User: Which surface does this 66-residue minibinder cover on its target, a type II toxin-antitoxin system MqsR family toxin from Bacillales?

Target: MMSEDHFVRDRIASFAEVEMLINTARDILHSENYYLEIQRNRRGEDPLDAFSTKNTLLALGFDVDDIAAEIRSLRLSDYVKTTVDLKRPDSPEFWVFEKTIQNRSVYIKFKIRHVKNKKIFCMSFHFPKWPITKKPYA

Starting binder: MLPFDLRDLSLADLLRFVRANADGDDDDEVIIIVAVRRSDGTIVTYYIQLVGGRVVSLRVRRRRRR

Predicted structure:
């Protein structure tokens, strides 16, 4: 049976790497020719879990276009960390940010993938269960 | 392998493409947005809901760029 827990490795990407990533995501989403996938709900989540993406979007009154707008407007000071999935070493890294939206902390996790065009996969857009206390370029 | 240009894909080909390239797991709900700027300046946005890799809803919006 495959466990949901797998090896990940967090790193702090350089200022230049994060700046390039933010500019790339902005350019993708500003082009009006873009492809965005959002994981809104996960198997086995408590339907009342306030820290799920589905319930965070409901609480903010957000649709998926609002997620695109928030990713498009990320700043370097929002950066938290970069996550490597060691079980999928060929996959692009996930980039983690935190923004204050409607006076609430929101954890944002996405990757950029190349499928003939550039695609953004947003895995997480939710209120964090634990406070995010460290942002290296804040 | 067909050339990739989102502007010229039929709806059927677009749905086939997004299903083949979905990152979500089988039991997950995923929403896919594909925005396409057509040559006439119209922007067409597809909102595709996948559950278990299956298309469960599709919405299309069209607007003219100012």
């Amino acid at each position: 049976m495959m466990s949901e827990d797998h090896f990940v490795r967090d790193r702090i990407a350089s200022f230049a790497e994060v700046e390039m990533l933010i500019n790339t995501a902005r350019d993708i989403l500003h082009s009006e020719n873009y492809y965005l996938e959002i994981q809104r709900n996960r198997r086995g989540e408590d339907p009342l879990d306030a820290f799920s993406t589905k319930n965070t979007l409901l609480a903010l009154g957000f649709d998926v276009d609002d997620i695109a707008a928030e990713i498009r407007s990320l700043r370097l000071s929002d950066y938290v960390k970069t996550t490597v999935d060691l079980k999928r070493p060929d996959s692009p890294e996930f980039w983690v940010f935190e923004k204050t939206i409607q006076n609430r902390s929101v954890y944002i996790k996405f990757k950029i993938r190349h499928v003939k065009n550039k695609k953004i996969f947003c895995m997480s857009f939710h209120f964090p269960k634990w406070p995010i206390t460290k942002k290296p370029y804040a | 392998m067909l050339p990739f240009d989102l502007r010229d894909l039929s709806l059927a080909d677009l749905l086939r493409f997004v299903r083949a390239n979905a990152d979500g797991d089988d039991d997950d709900e995923v929403i896919i947005i594909v925005a396409v700027r057509r040559s006439d300046g119209t922007i067409v946005t597809y909102y595709i809901q996948l559950v278990g890799g299956r298309v469960v809803s599709l919405r299309v919006r069209r607007r003219r760029r100012r």

Model: It covers the target's Tyr34–Arg42 strand and flanking loops, helical Val64 and Asp65, and a basic patch including Lys111, Arg113 and Lys119. The binder's first strand pairs with that strand, while its second helix and following loop meet the patch. All structures and outcomes here are computed predictions, untested by experiment.

User: With this design as the baseline, what affinity change is expected from the binder substitutions Leu2→Ala + Val18→Phe?

Model: A predicted decrease. Position 2 has no stable contact either way. In the second helix, Phe18 meets target Tyr35 as valine does, but binder Phe17 and Asn21 lose target Val115, so the larger ring may displace the helix.

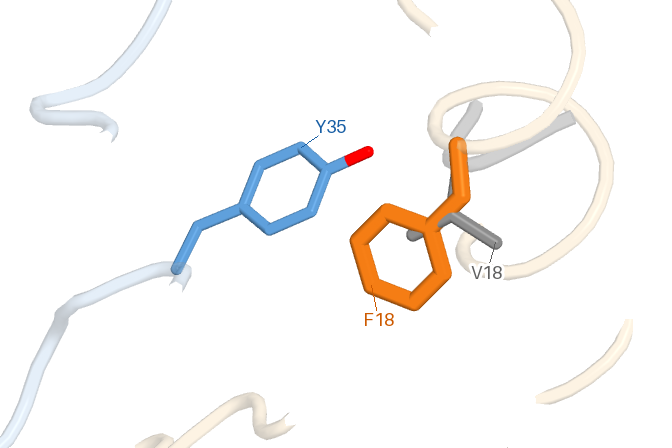
Val18→Phe beside target Tyr35, with the old side chain gray, the new one orange and target residues blue. The close-ups each come from a single predicted structure, whose polar contacts are dashed; only those that persist from model to model count as bonds in the text.

User: Is binding worse or better with Phe17→Trp + Glu29→Asp?

Model: Neither; it is predicted to be about the same, so the baseline stays. Helical Trp17 trades target Tyr35 for Lys116. On the first strand, the shorter Asp29 preserves the backbone pairing and the salt bridge to target Arg40.

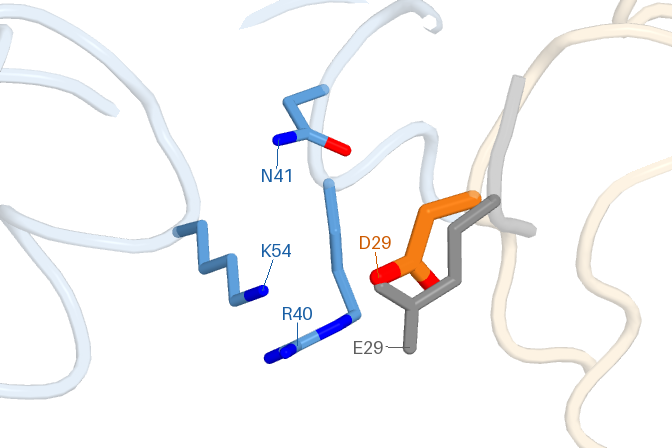
Glu29→Asp with target Arg40, Asn41 and Lys54.

User: Is Pro3→Val + Phe4→Glu + Arg37→Leu favourable or unfavourable?

Model: Favourable in the prediction, and this candidate becomes the baseline. In the first helix, Val3 gains packing against target Asn33 and Tyr34, while Glu4 gives up phenylalanine's contacts with target Lys116 and Asn117. On the strand, Leu37 retains the backbone bonds to target Glu32 and Asn33. The new packing may help, though no substitution is isolated.

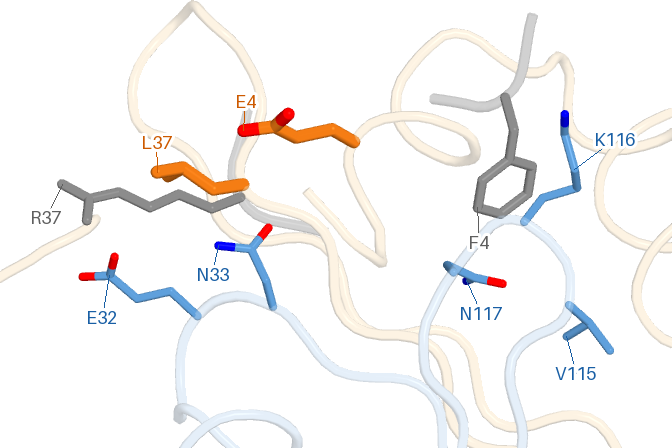
Arg37→Leu + Phe4→Glu with target Glu32, Asn33, Lys116 and Asn117.

User: How should affinity change with Ala22→Lys + Ile33→Val + Ser57→Arg?

Model: No change to speak of is predicted, and none is carried forward. Val33 loses side-chain contact with target Leu36 but still pairs with its backbone. Loop position 22 only grazes the target, and position 57, on the third strand, stays unengaged.

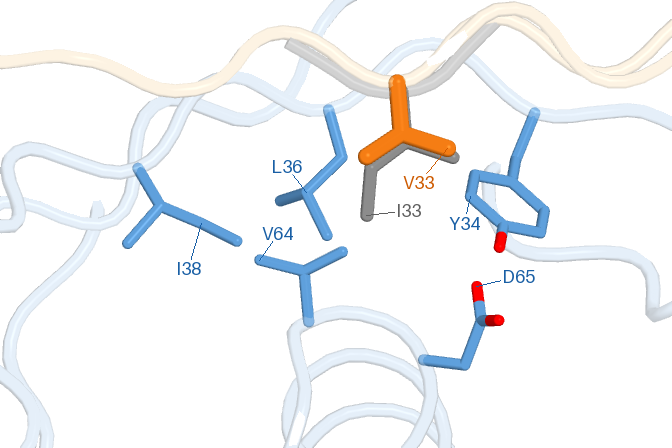
Ile33→Val with target Tyr34, Leu36 and Val64.

User: Does Ala22→Lys + Asp23→Glu + Ile32→Val + Ala35→Gln bind worse or better?

Model: Better, as modelled, and all four enter the baseline. In the loop, Glu23 keeps salt bridges to target Lys111 and Arg113, loses the one to Lys119, and packs more broadly across the patch. On the strand, Gln35 adds a hydrogen bond to the backbone of target Ser31. Positions 22 and 32 change little in their contacts, so the longer reach at 23 and 35 plausibly helps.

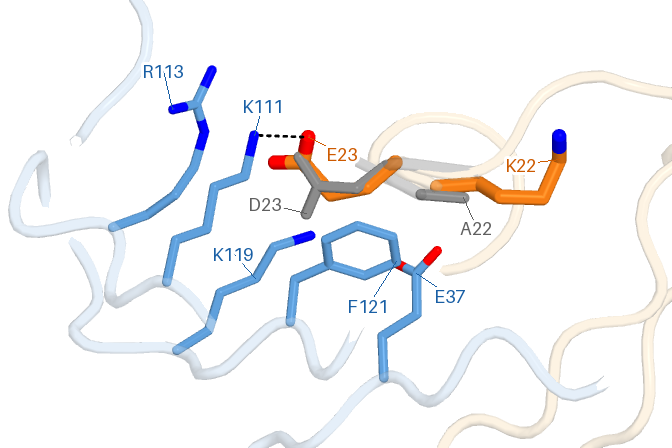
Asp23→Glu + Ala22→Lys with target Glu37, Lys111, Arg113, Lys119 and Phe121.

User: State whether Leu2→Glu + Asp28→Glu + Val36→Arg is favourable or unfavourable.

Model: Unfavourable, by prediction. Near the binder's N-terminus, Glu2 loses leucine's contacts with target Lys116 and Asn117, and neighbouring Val3 and Glu4 lose packing too. Glu28 exchanges a hydrogen bond to target Arg43's backbone for a salt bridge to Arg42, while position 36 stays peripheral. The loosened N-terminus may outweigh the new bridge.

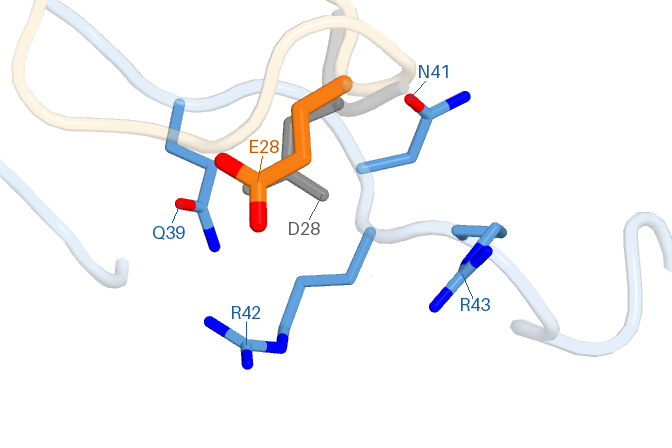
Asp28→Glu with target Gln39, Asn41, Arg42 and Arg43.

User: What is the expected affinity change for Phe17→Tyr + Ile33→Val?

Model: A computed increase, making this the baseline. Tyr17 keeps a ring against target Tyr35 and adds a hydrogen bond to target Lys119. Val33 retains its backbone pairing and contact with target Val64, but sheds packing on Tyr34 and Leu36. Since Ile33→Val also appears in a neutral candidate, the tyrosine hydroxyl is the likelier contributor.

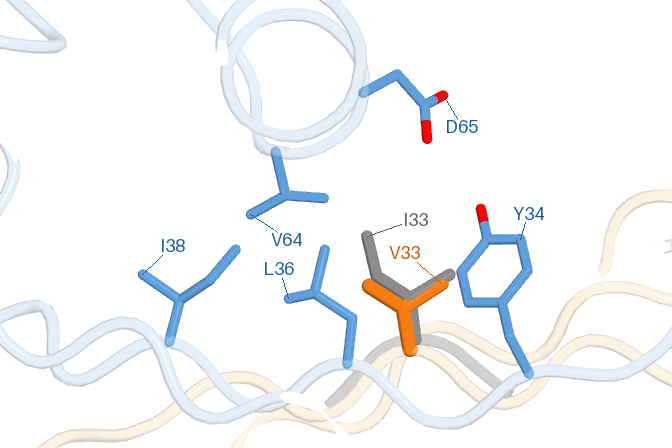
Ile33→Val with target Tyr34, Leu36 and Val64.

User: Is binding worse or better with Val3→Ala + Glu23→Phe + Arg65→Lys?

Model: Worse, the model predicts. Baseline Val3 nestles among target Asn33, Tyr34, Tyr35, Asn117 and Lys119, a site alanine hardly reaches. Phe23 packs widely but forfeits salt bridges to target Arg88, Lys111 and Arg113. Lys65, in the binder's tail, still bridges to target Glu32, so the other two substitutions look more costly.

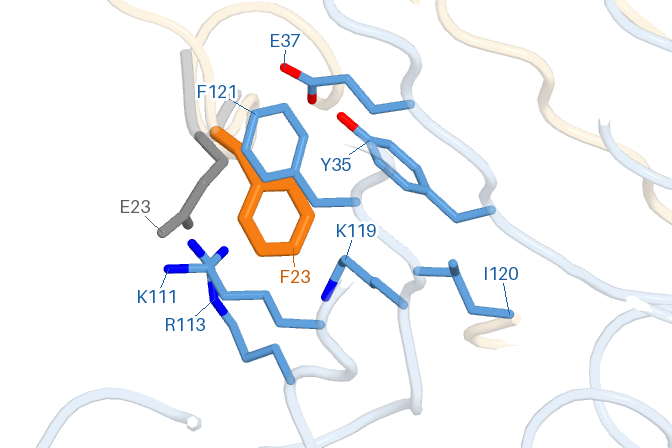
Glu23→Phe with target Tyr35, Lys111, Arg113 and Phe121.

User: Is Gln35→Glu + Leu37→Phe favourable or unfavourable?

Model: It is predicted to be unfavourable. Glu35 loses the hydrogen bond to target Ser31 and rests against target Glu32, where like charges may repel. Phe37 bonds to that glutamate's backbone but lacks leucine's packing against it.

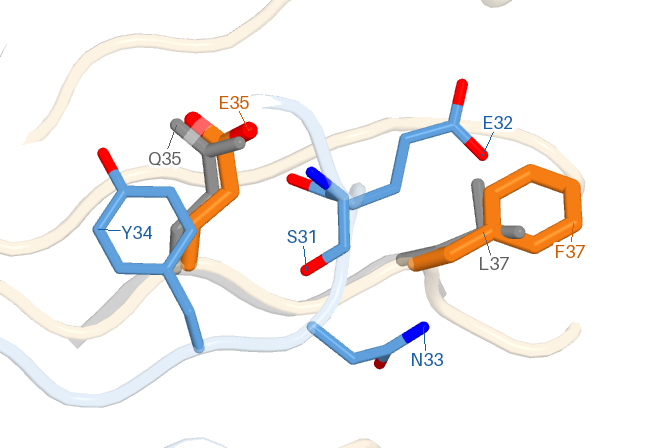
Gln35→Glu + Leu37→Phe with target Ser31, Glu32, Asn33 and Tyr34.

User: What happens to affinity with Glu23→Lys + Ile31→Gln + Val32→Thr + Leu37→Ile?

Model: A large decrease is expected. Lys23 loses glutamate's salt bridges and brings a positive charge near target Arg88. On the strand, polar Gln31 and Thr32 lose packing against target Arg40 and Glu37 respectively, while Ile37 keeps leucine's contacts. Charge reversal beside a basic patch probably contributes, though the strand changes may share the cost.

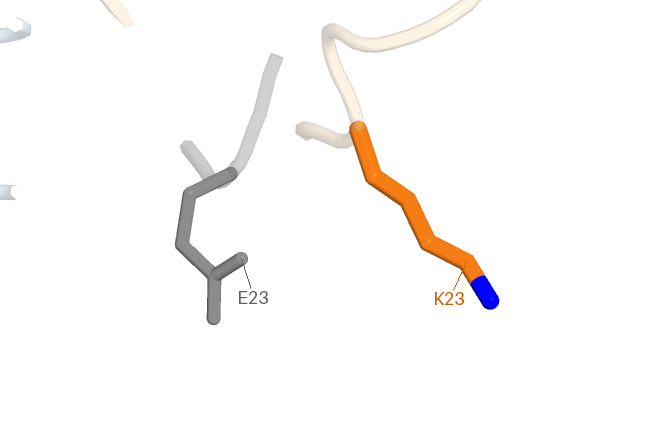
Glu23→Lys, with the old binder laid onto the new pose and no target residue near enough to draw.

User: Does Gln35→Pro + Leu37→Arg make binding worse or better?

Model: Much worse, as computed. Proline has no amide hydrogen to donate, and position 35 loses its backbone pairing with target Tyr34 along with the bond to Ser31. Arg37 gains a salt bridge to target Glu32 but loses the backbone bond to Asn33. This end of the paired strands probably frays.

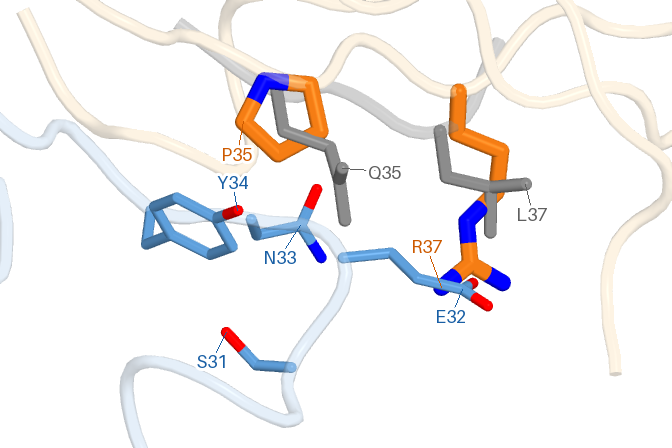
Gln35→Pro + Leu37→Arg with target Ser31, Glu32, Asn33 and Tyr34.

User: State whether Glu29→Gln + Val33→Phe + Leu37→Asn is favourable or unfavourable.

Model: Strongly unfavourable in the prediction. Gln29 hydrogen-bonds to target Arg40 but lacks glutamate's salt bridges to Arg40 and Lys54. Phe33 adds packing on target Tyr34 and Leu36, and Asn37 adds a hydrogen bond to target Glu32. The missing charge may matter, but the contacts do not fully explain so large a drop.

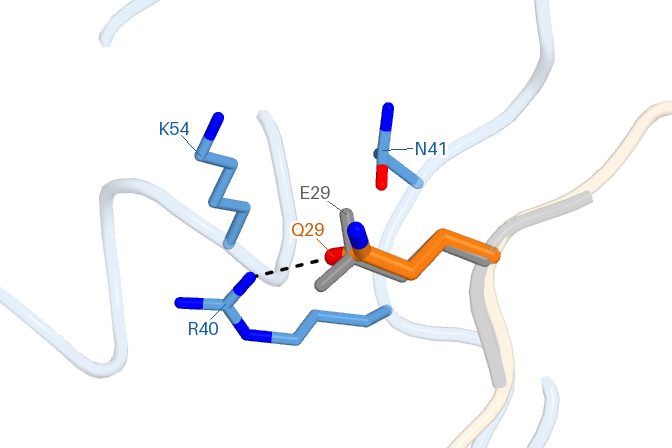
Glu29→Gln with target Arg40, Asn41 and Lys54.

User: What affinity change is expected for Tyr17→Glu + Ile31→Tyr + Val34→Tyr + Tyr47→Asn?

Model: A large predicted decrease. Glu17 loses hold of target Tyr35 and Lys119. On the second strand, Tyr47 lies against target Val64 and hydrogen-bonds to Asp65, whereas asparagine scarcely reaches either. The new tyrosines at 31 and 34 keep or extend the old contacts, which points to the two removed rings, although crowding is also possible.

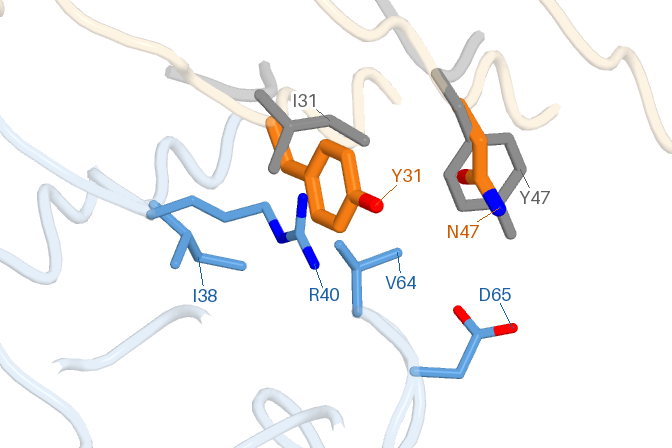
Ile31→Tyr + Tyr47→Asn with target Ile38, Arg40, Val64 and Asp65.

User: Is binding worse or better with Leu2→Ala + Gly24→Ala + Gln35→Pro + Leu58→Val?

Model: Worse, as modelled. Pro35 again removes the bonds to target Tyr34 and Ser31, the likeliest cause. In the loop, Ala24 keeps the backbone bond to target Glu37 and adds contact with Phe121. Positions 2 and 58 make little or no contact either way.

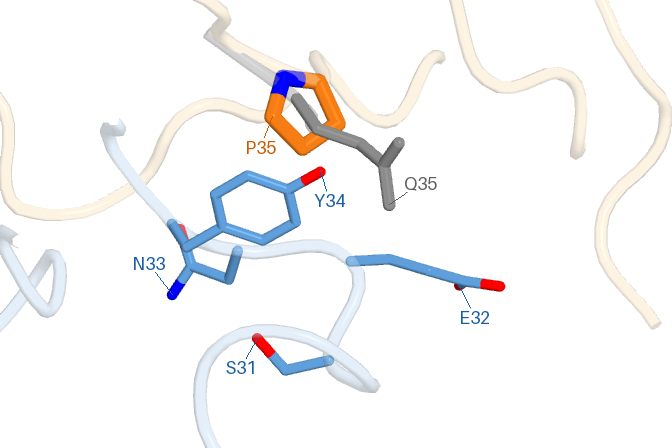
Gln35→Pro with target Ser31, Glu32, Asn33 and Tyr34.

User: Is Tyr17→His + Glu29→Ile + Ile31→Met + Leu37→Phe favourable or unfavourable?

Model: Unfavourable, by prediction. His17 only brushes target Tyr35 and Lys119, and Ile29 keeps the backbone pairing without the salt bridges. Met31 adds packing on target Ile38 and Phe37 retains leucine's contacts, apparently too little to compensate.

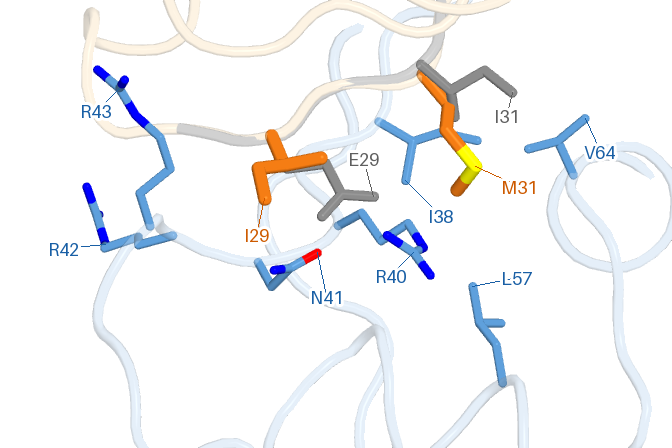
Glu29→Ile + Ile31→Met with target Ile38, Arg40, Asn41, Arg43 and Val64.

User: How should affinity change with Asp5→Glu + Tyr17→Phe + Ile31→Val?

Model: It is predicted to fall. Phe17 still meets target Tyr35 but cannot hydrogen-bond to Lys119. Val31 keeps isoleucine's partners, and helical position 5 has no lasting contact. This supports a role for the hydroxyl at 17, though the smaller valine may also count.

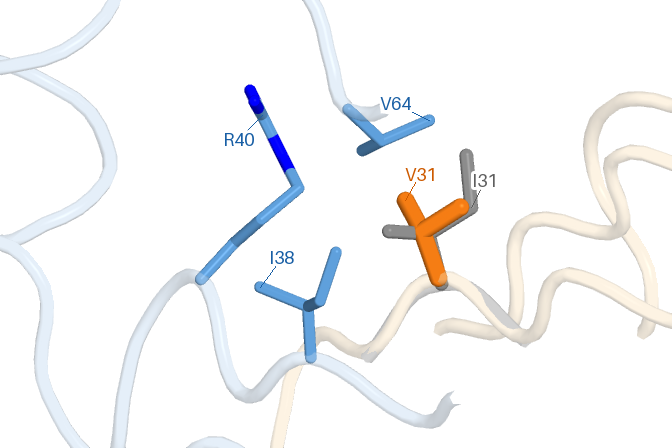
Ile31→Val with target Ile38, Arg40 and Val64.

User: Does Glu23→Met + Asp27→Ala + Val36→Arg + Tyr47→Gly bind worse or better?

Model: Worse, according to the prediction. Met23 lies on the basic patch without salt bridges, and Gly47 abandons target Val64 and Asp65. In the loop, Ala27 trades target Arg43 for Gln39, while position 36 stays peripheral. Several losses could contribute.

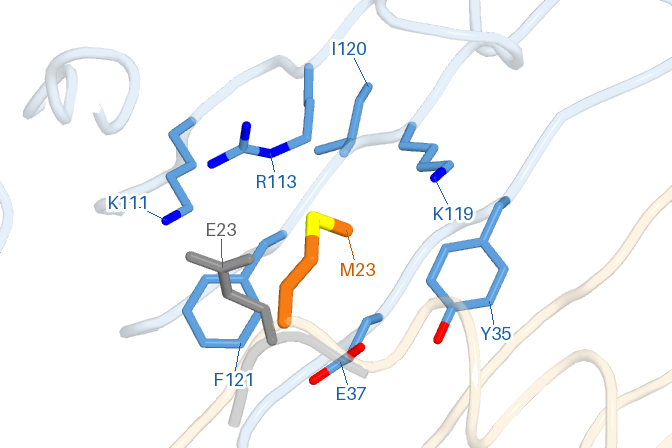
Glu23→Met with target Tyr35, Glu37, Lys111, Arg113, Lys119 and Phe121.

User: Which design is best overall, and what does this target want from a binder?

Model: The baseline established by Phe17→Tyr + Ile33→Val has a confidently modelled interface and is predicted to bind far better than the start. It also carries Pro3→Val + Phe4→Glu + Arg37→Leu and Ala22→Lys + Asp23→Glu + Ile32→Val + Ala35→Gln.

Final binder: MLVEDLRDLSLADLLRYVRANKEGDDDDEVIVVVQVLRSDGTIVTYYIQLVGGRVVSLRVRRRRRR

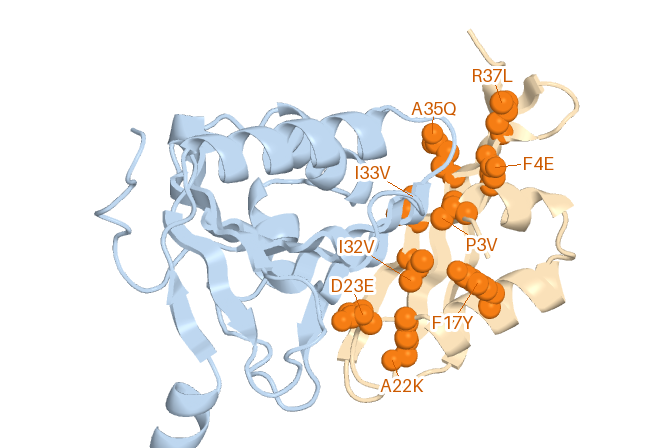
The final complex, with the target pale blue, the binder pale orange and side chains that differ from the start as orange spheres.

Because substitutions come in groups, preferences at single positions are inferences. The predictions favour an unbroken binder strand from 29 to 37 along the target's strand, with aliphatic side chains at 30 to 34 and glutamine at 35 reaching target Ser31. They favour acids facing the target's positive charges: glutamate at 23 for target Arg88, Lys111 and Arg113, and glutamate or aspartate at 29 for target Arg40.

Around that core, they favour valine at 3 against target Asn33 and Tyr34, tyrosine at 17 for target Tyr35 and Lys119, and tyrosine at 47 for target Val64 and Asp65. They argue against proline or an acid at 35, uncharged residues at 23 or 29, a positive charge at 23, and smaller side chains at 3, 17 or 47.